Side-chain preferences of a nanobody against a bacterial pyridoxamine 5'-phosphate oxidase N-terminal domain-containing protein

The target, a bacterial pyridoxamine 5'-phosphate oxidase N-terminal domain-containing protein, has the sequence: MTDIHAKALSLLNERFGKDSLISLATLDGKRPSVRIVNSYYENGSFYTITYSQSNKIKEIHNNPEVALCGEWFSGHGFAEDLGYILDSKNMNLMSKLTDVFSSWYHNGHIDETDPNTCLLQIKLTDCVLFSNGTKYEIDF

The starting binder, a nanobody of 116 residues, has the sequence: EVQLVESGGGLVQPGRSLTLSCAASGFTVSSRLMGWYRQAPGKQRELVAAIGSSGTYYADSVKGRFTISRDNAKNSIYLQMNSLRPEDTALYYCAAMPSKDTKNYWGQGTQVTVSS

Co-folded model of the target and the binder:
């Protein structure tokens, strides 16, 4: 199991350990809502920068269960609003994310002084990944 | 080499004012998001104020009392602290947040003590 598991984690890092577009599904009551986000995968979590007044954040505050979809990838997890990007607890991760998202982070899209600019962590519980016809199932 | 050097801390009575200064070298303060953080003994470091190209941020606990500013000619940022309270007692740090380069920079800190 460790060999296949290690391969699957390596594929996750290779495919998503960079600025990647993923679909993030949240629950609006019983109704699913979905949108694309820029994300970065590291150590079992996807990270994205978003807006605290957005529908996705309101929905996550009400129900943190989420699903993710990407190229030949789907998974489930729990989302956590880590708060304002300039909170001292977020400084190290934001240093990394500023680099990862460098192609768009400074183009005027992000207002770093708006306390509604927040960091979202999505902790995977399980996922399925396909590579070269092989199915990988990962539990976290 | 990048350095941030804070000054202007000290012992002041409640209700008084103090201006902290942070002199930067190795980069221009206008090219980065700059901020003041503070850490009281036994507490986590907290953001007090930040200044960027498009705006400023203040923590709720200091709004209306503290003002962050930037002087590009002196390559410095300042924190004007008015109506100081004992709960403002902390070690105050100047910080340069990531911008085009990915590194955070911190000063060594300057102590502010508000006490009778």
């Amino acid at each position: 199991m460790t060999d296949i598991h290690a391969k699957a984690l390596s594929l996750l890092n290779e495919r998503f350990g960079k600025d990647s577009l993923i679909s993030l599904a949240t629950l609006d009551g019983k109704r699913p809502s979905v949108r694309i986000v820029n994300s970065y995968y590291e150590n079992g979590s996807f990270y994205t920068i978003t807006y605290s007044q957005s529908n996705k954040i309101k929905e996550i505050h009400n129900n943190p269960e989420v699903a993710l979809c990407g190229e030949w990838f789907s998974g489930h997890g729990f989302a956590e609003d880590l708060g304002y990007i300039l909170d001292s607890k977020n400084m190290n991760l934001m240093s990394k994310l500023t680099d990862v998202f460098s192609s768009w982070y400074h183009n005027g899209h992000i207002d770093e002084t708006d306390p509604n600019t927040c960091l979202l962590q999505i902790k995977l519980t399980d996922c399925v990944l396909f590579s070269n016809g092989t199915k990988y199932e990962i539990d976290f | 080499e990048v350095q941030l050097v804070e000054s202007g801390g000290g012992l002041v009575q409640p209700g008084r004012s103090l201006t902290l200064s942070c002199a930067a070298s190795g980069f221009t303060v206008s090219s980065r998001l700059m901020g003041w953080y503070r850490q009281a003994p036994g507490k986590q470091r907290e953001l007090v104020a930040a200044i960027g190209s498009s705006g400023t941020y203040y923590a709720d606990s200091v709004k209306g009392r503290f003002t962050i500013s930037r002087d590009n000619a002196k390559n410095s940022i300042y924190l004007q602290m008015n109506s100081l309270r004992p709960e403002d007692t902390a070690l105050y740090y100047c910080a340069a947040m990531p911008s085009k380069d990915t590194k955070n920079y911190w000063g060594q800190g300057t102590q502010v003590t508000v006490s009778s």

The site on the target comprises a helical stretch from Ser88 to Asp99, which presents Met91, Ser95 and Thr98, and loops bearing Tyr84, Leu86, His106, Glu112, Thr113 and Pro115. The binder meets the helical stretch with CDR3 and framework residues, while CDR1 and CDR2 lie near target Glu112 and Thr113. Numbering is sequential along each chain and follows no antibody scheme. All structures and binding effects described here are computed, and none has been measured.

1. The first mutant, G52Q+G55Y, replaces two binder CDR2 glycines that only graze target Thr113. The predicted effect on binding is strongly detrimental, and the starting design is retained. The mutant cannot be placed reliably on the target. Added bulk may crowd the interface or distort the loop, but the two swaps cannot be judged separately here.

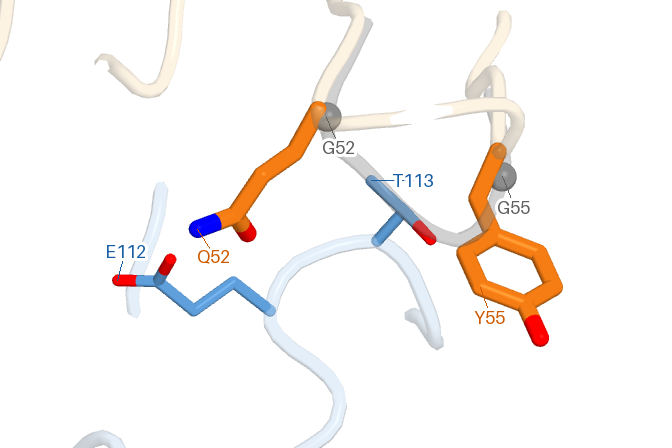
G52Q+G55Y laid onto the earlier design's pose, with old side chains gray, new ones orange, and target Glu112 and Thr113 blue. Here and below, any dashes link polar atoms that lie close in one sampled model; some don't hold up in repeat predictions, and the text doesn't count them.

2. G55R alters only binder Gly55, at the edge of target Thr113. With this swap in place, the binder is predicted to fall far short of the starting design, which stands. Again no dependable pose emerges. Both mutants with a large residue here fare badly, suggesting a need for glycine's small size or backbone freedom.

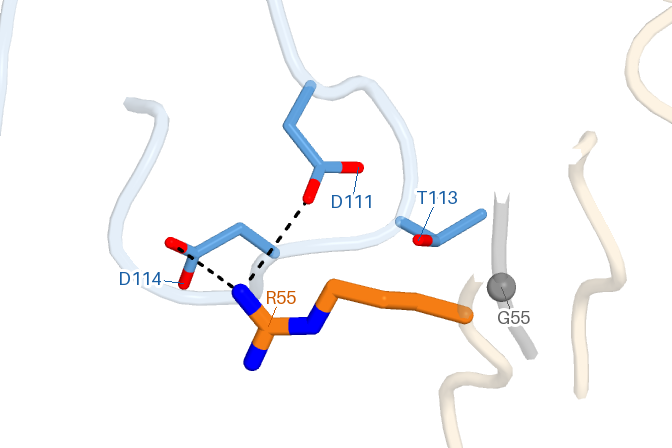
G55R near target Asp111, Thr113 and Asp114.

3. L33N puts an amide in place of the CDR1 leucine that rests against target Leu86 and Glu112. Swapping it in is expected to leave a much weaker binder, so it is dropped. The complex is too uncertain to assign new contacts, but partly burying a polar group without a hydrogen-bond partner is a plausible cost.

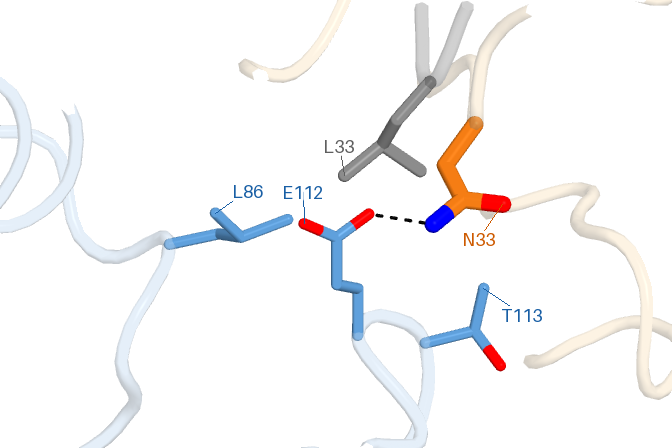
L33N with target Leu86, Glu112 and Thr113.

4. Y57F+S99T changes binder Tyr57, which lies against target Tyr84, Thr113 and Pro115, and binder Ser99, which brushes target Thr98 and His106. The computed effect on binding is detrimental, and neither swap is kept. No trustworthy pose is available to show whether the missing hydroxyl in CDR2, the added branch in CDR3 or both are responsible.

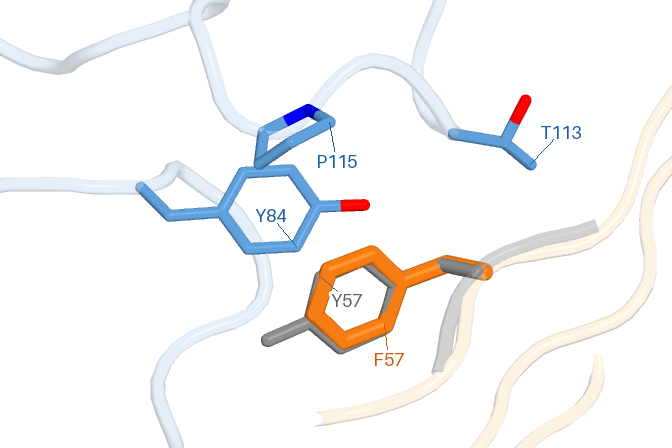
Y57F among target Tyr84, Thr113 and Pro115.

5. N104P replaces a CDR3 asparagine that contacts target Met91. With proline in place, the binder is predicted to outperform the starting design by a wide margin, and it becomes the best design so far. Pro104 keeps the Met91 contact, and binder Lys100 now reaches target Ser102. A nonpolar ring may suit methionine, or the benefit may come simply from removing an ill-fitting amide.

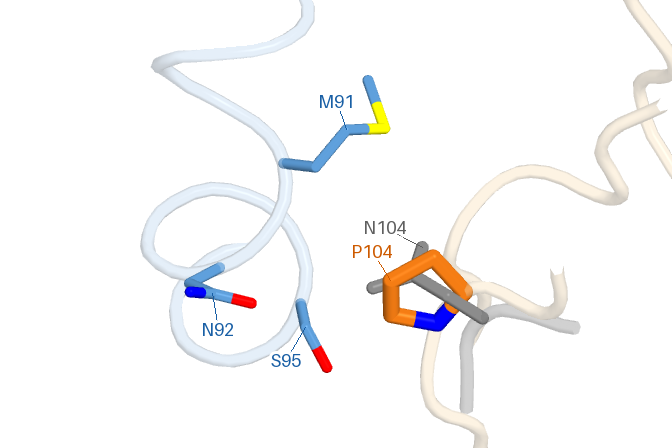
N104P beside target Met91, Asn92 and Ser95.

6. G52K puts a long, positive side chain at binder Gly52, which has only slight contact with target Thr113. The swap is expected to weaken binding and is not carried forward. Lys52 nevertheless forms a salt bridge with target Glu112 and leans on Thr113. These contacts do not explain the loss; as with the earlier glutamine, giving up glycine may strain CDR2.

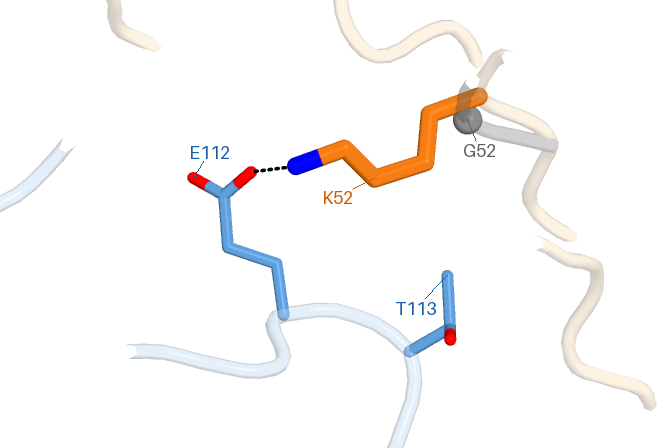
G52K with target Glu112 and Thr113.

7. L33V shortens the binder leucine that meets target Leu86 and Glu112. The modelled effect on binding is favorable, and the swap joins N104P in the best design so far. Val33 still touches Glu112 but no longer reaches Leu86, so contacts alone do not account for the gain. Together with the asparagine result, this suggests a preference for a compact, nonpolar side chain.

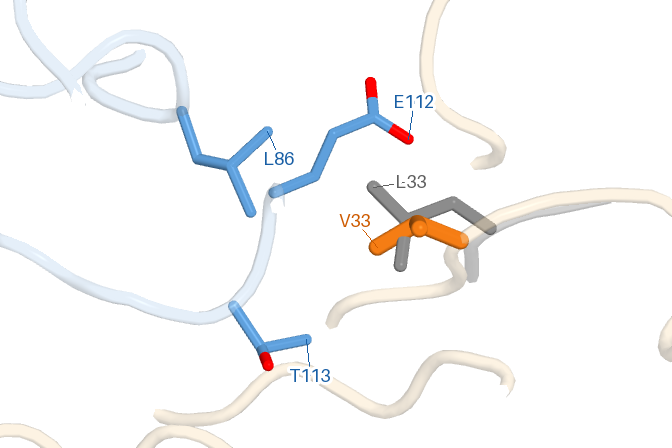
L33V with target Leu86, Glu112 and Thr113.

8. S99D introduces a carboxylate at binder Ser99, on the fringe of target Thr98 and His106. With it in place, the binder roughly matches the best design so far in predicted binding, and serine stays. The aspartate lies against His106 and hydrogen-bonds to it, a gain perhaps offset by the cost of stripping water from a charged group.

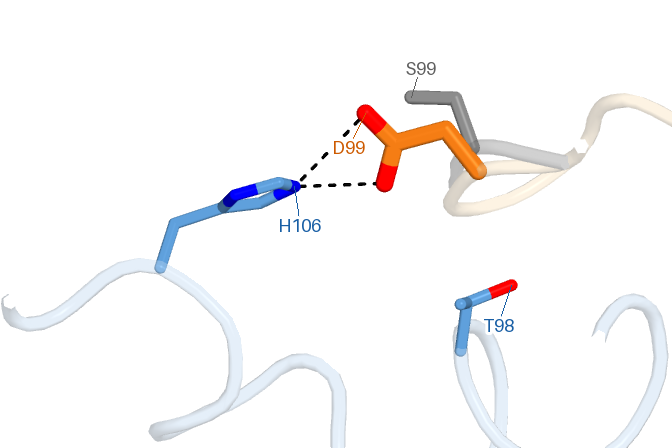
S99D near target Thr98 and His106.

9. D101G removes a CDR3 carboxylate that sits close to the similarly charged target Asp99. Swapping in glycine is predicted to give a stronger binder, and the change is kept. The Gly101 backbone hydrogen-bonds to target Ser95 and Thr98. Binder Lys100 gains contact with target His106, while binder Trp106 loses target Met91. Relief of repulsion and a more pliable backbone probably let the loop settle against the helix.

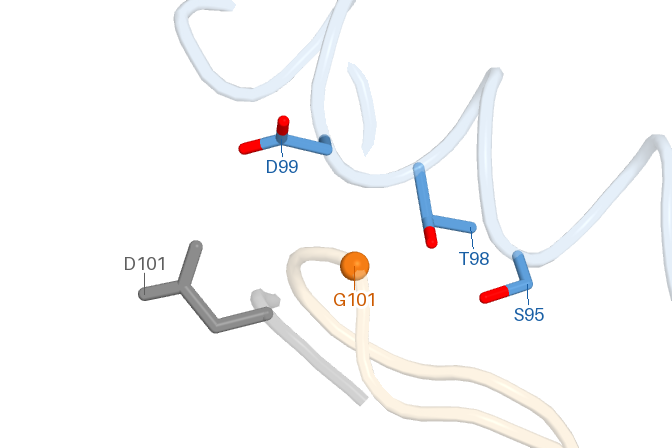
D101G beside target Ser95, Thr98 and Asp99.

10. P104S exchanges the binder proline resting on target Met91 for a small polar residue. The predicted effect on binding is essentially neutral, and proline is retained. Ser104 also contacts Met91. Since serine does about as well, the earlier gain more likely reflects a compact replacement for asparagine than proline's rigidity or nonpolar character.

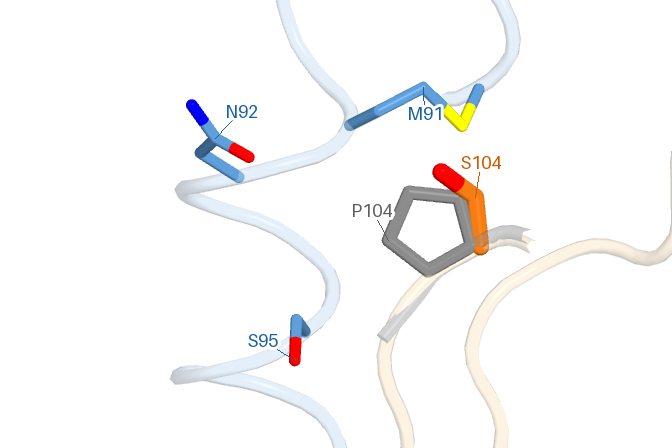
P104S beside target Met91, Asn92 and Ser95.

11. K100R+K103G changes two CDR3 lysines. Lys100 hydrogen-bonds through its backbone to target Thr98 and His106 and rests on the latter, whereas Lys103 only skims target Ser95. With both swaps in place, the binder is predicted to outperform the best design so far, and both are adopted. Arg100 preserves the lysine's contacts, and Gly103 takes over from binder Thr102 in making a backbone hydrogen bond to Ser95. A better backbone fit is plausible, although neither swap is tested alone.

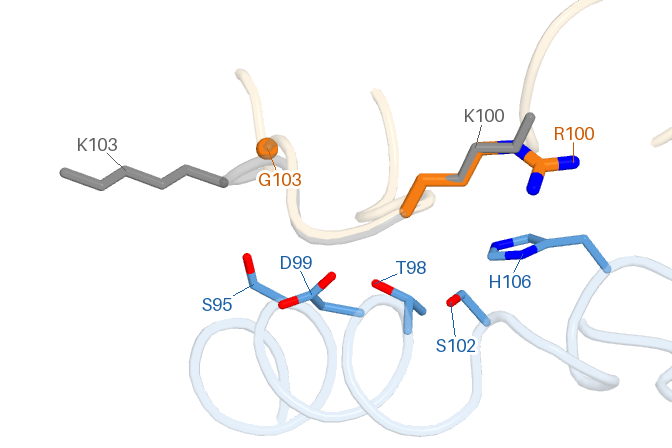
K100R+K103G with target Ser95, Thr98, Asp99, Ser102 and His106.

12. I51L moves the branch point of a CDR2 side chain that scarcely reaches target Thr113. The swap is expected to leave an about equally good binder, so isoleucine remains. Leu51 is just as peripheral, which probably explains the indifference.

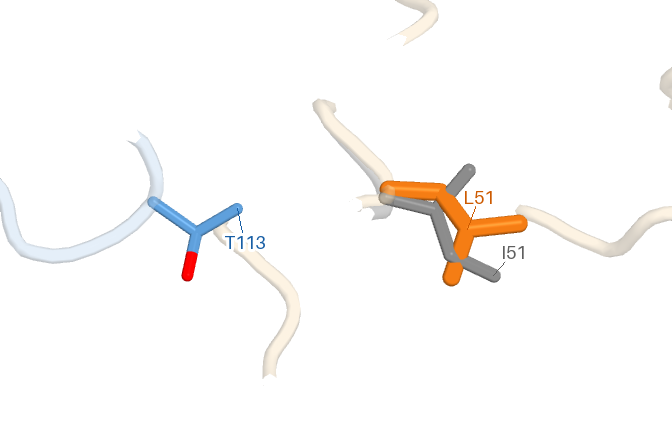
I51L near target Thr113.

13. A50K lengthens and charges binder Ala50, a CDR2 residue in light contact with target Leu86 and Thr113. The computed effect on binding is severely detrimental, and the swap is rejected. Lys50 makes a salt bridge with target Glu112 and a hydrogen bond to target His106, but the binder shifts. Its Val33 leaves Glu112, and its Tyr37 loses both the hydrogen bond to the target Leu86 backbone and the contact with target Ser88. Lysine apparently fits only by displacing more valuable interactions.

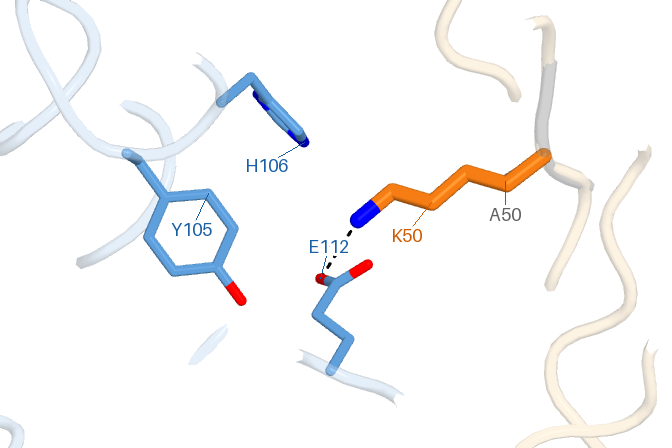
A50K, with the old binder laid onto the new pose, near target Tyr105, His106 and Glu112.

14. R100Q removes the charge from binder Arg100, which lies against target His106 and bonds through its backbone to that residue and target Thr98. With glutamine in place, the binder is predicted to be about level with the best design so far, which keeps arginine. Gln100 retains the Thr98 bond and still touches His106, though without the hydrogen bond. Positive charge therefore seems dispensable here.

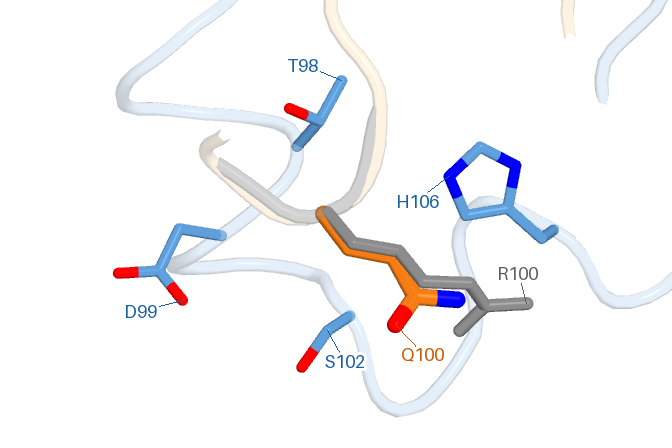
R100Q with target Thr98, Asp99, Ser102 and His106.

15. G103L adds a bulky side chain to binder Gly103, whose backbone hydrogen-bonds to target Ser95. Swapping in leucine is expected to leave a weaker binder, and glycine stays. Leu103 hardly meets Ser95, and the bond returns to binder Thr102, as it was with lysine at position 103. This suggests that large side chains prevent a close approach that glycine allows.

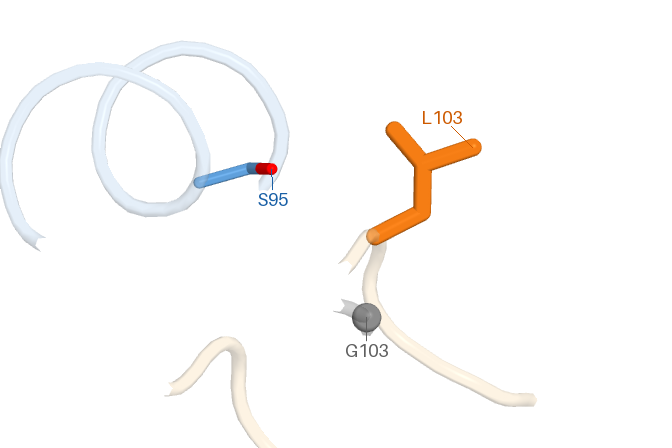
G103L beside target Ser95.

The best design overall is mutant 11, which carries L33V+K100R+D101G+K103G+N104P. It has a confidently modelled interface and is predicted to bind far better than the starting design.

Its sequence is: EVQLVESGGGLVQPGRSLTLSCAASGFTVSSRVMGWYRQAPGKQRELVAAIGSSGTYYADSVKGRFTISRDNAKNSIYLQMNSLRPEDTALYYCAAMPSRGTGPYWGQGTQVTVSS

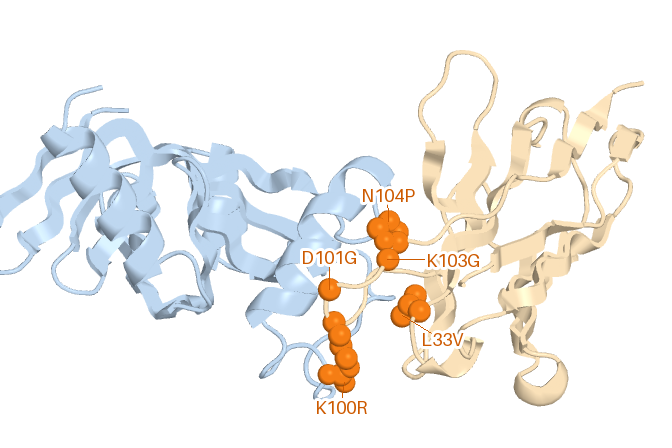
The whole final complex, with the target pale blue, the binder pale orange and the side chains that differ from the start as orange spheres.

The predictions favor a binder that covers the target's nonpolar surface with aromatic and hydrophobic side chains. Binder Leu47 and Tyr57 together cover target Tyr84, Leu86, Thr113 and Pro115, while binder Met97 and Pro98 gather around target Met91. Binder Tyr37 hydrogen-bonds to the target Leu86 backbone, and the backbone of binder Arg45 to target Ser88. None of these is varied alone, so their roles rest on the modelled structure.

Along target Ser95 and Thr98, the predictions favor a CDR3 that binds through its backbone, with glycine at binder positions 101 and 103. They also favor compact proline or serine at 104 and nonpolar valine at 33, and accept either arginine or glutamine at 100. They disfavor asparagine at 33 or 104, leucine at 103, an acid at 101 facing target Asp99, and large residues in place of binder Ala50, Gly52 and Gly55, even where a new salt bridge forms.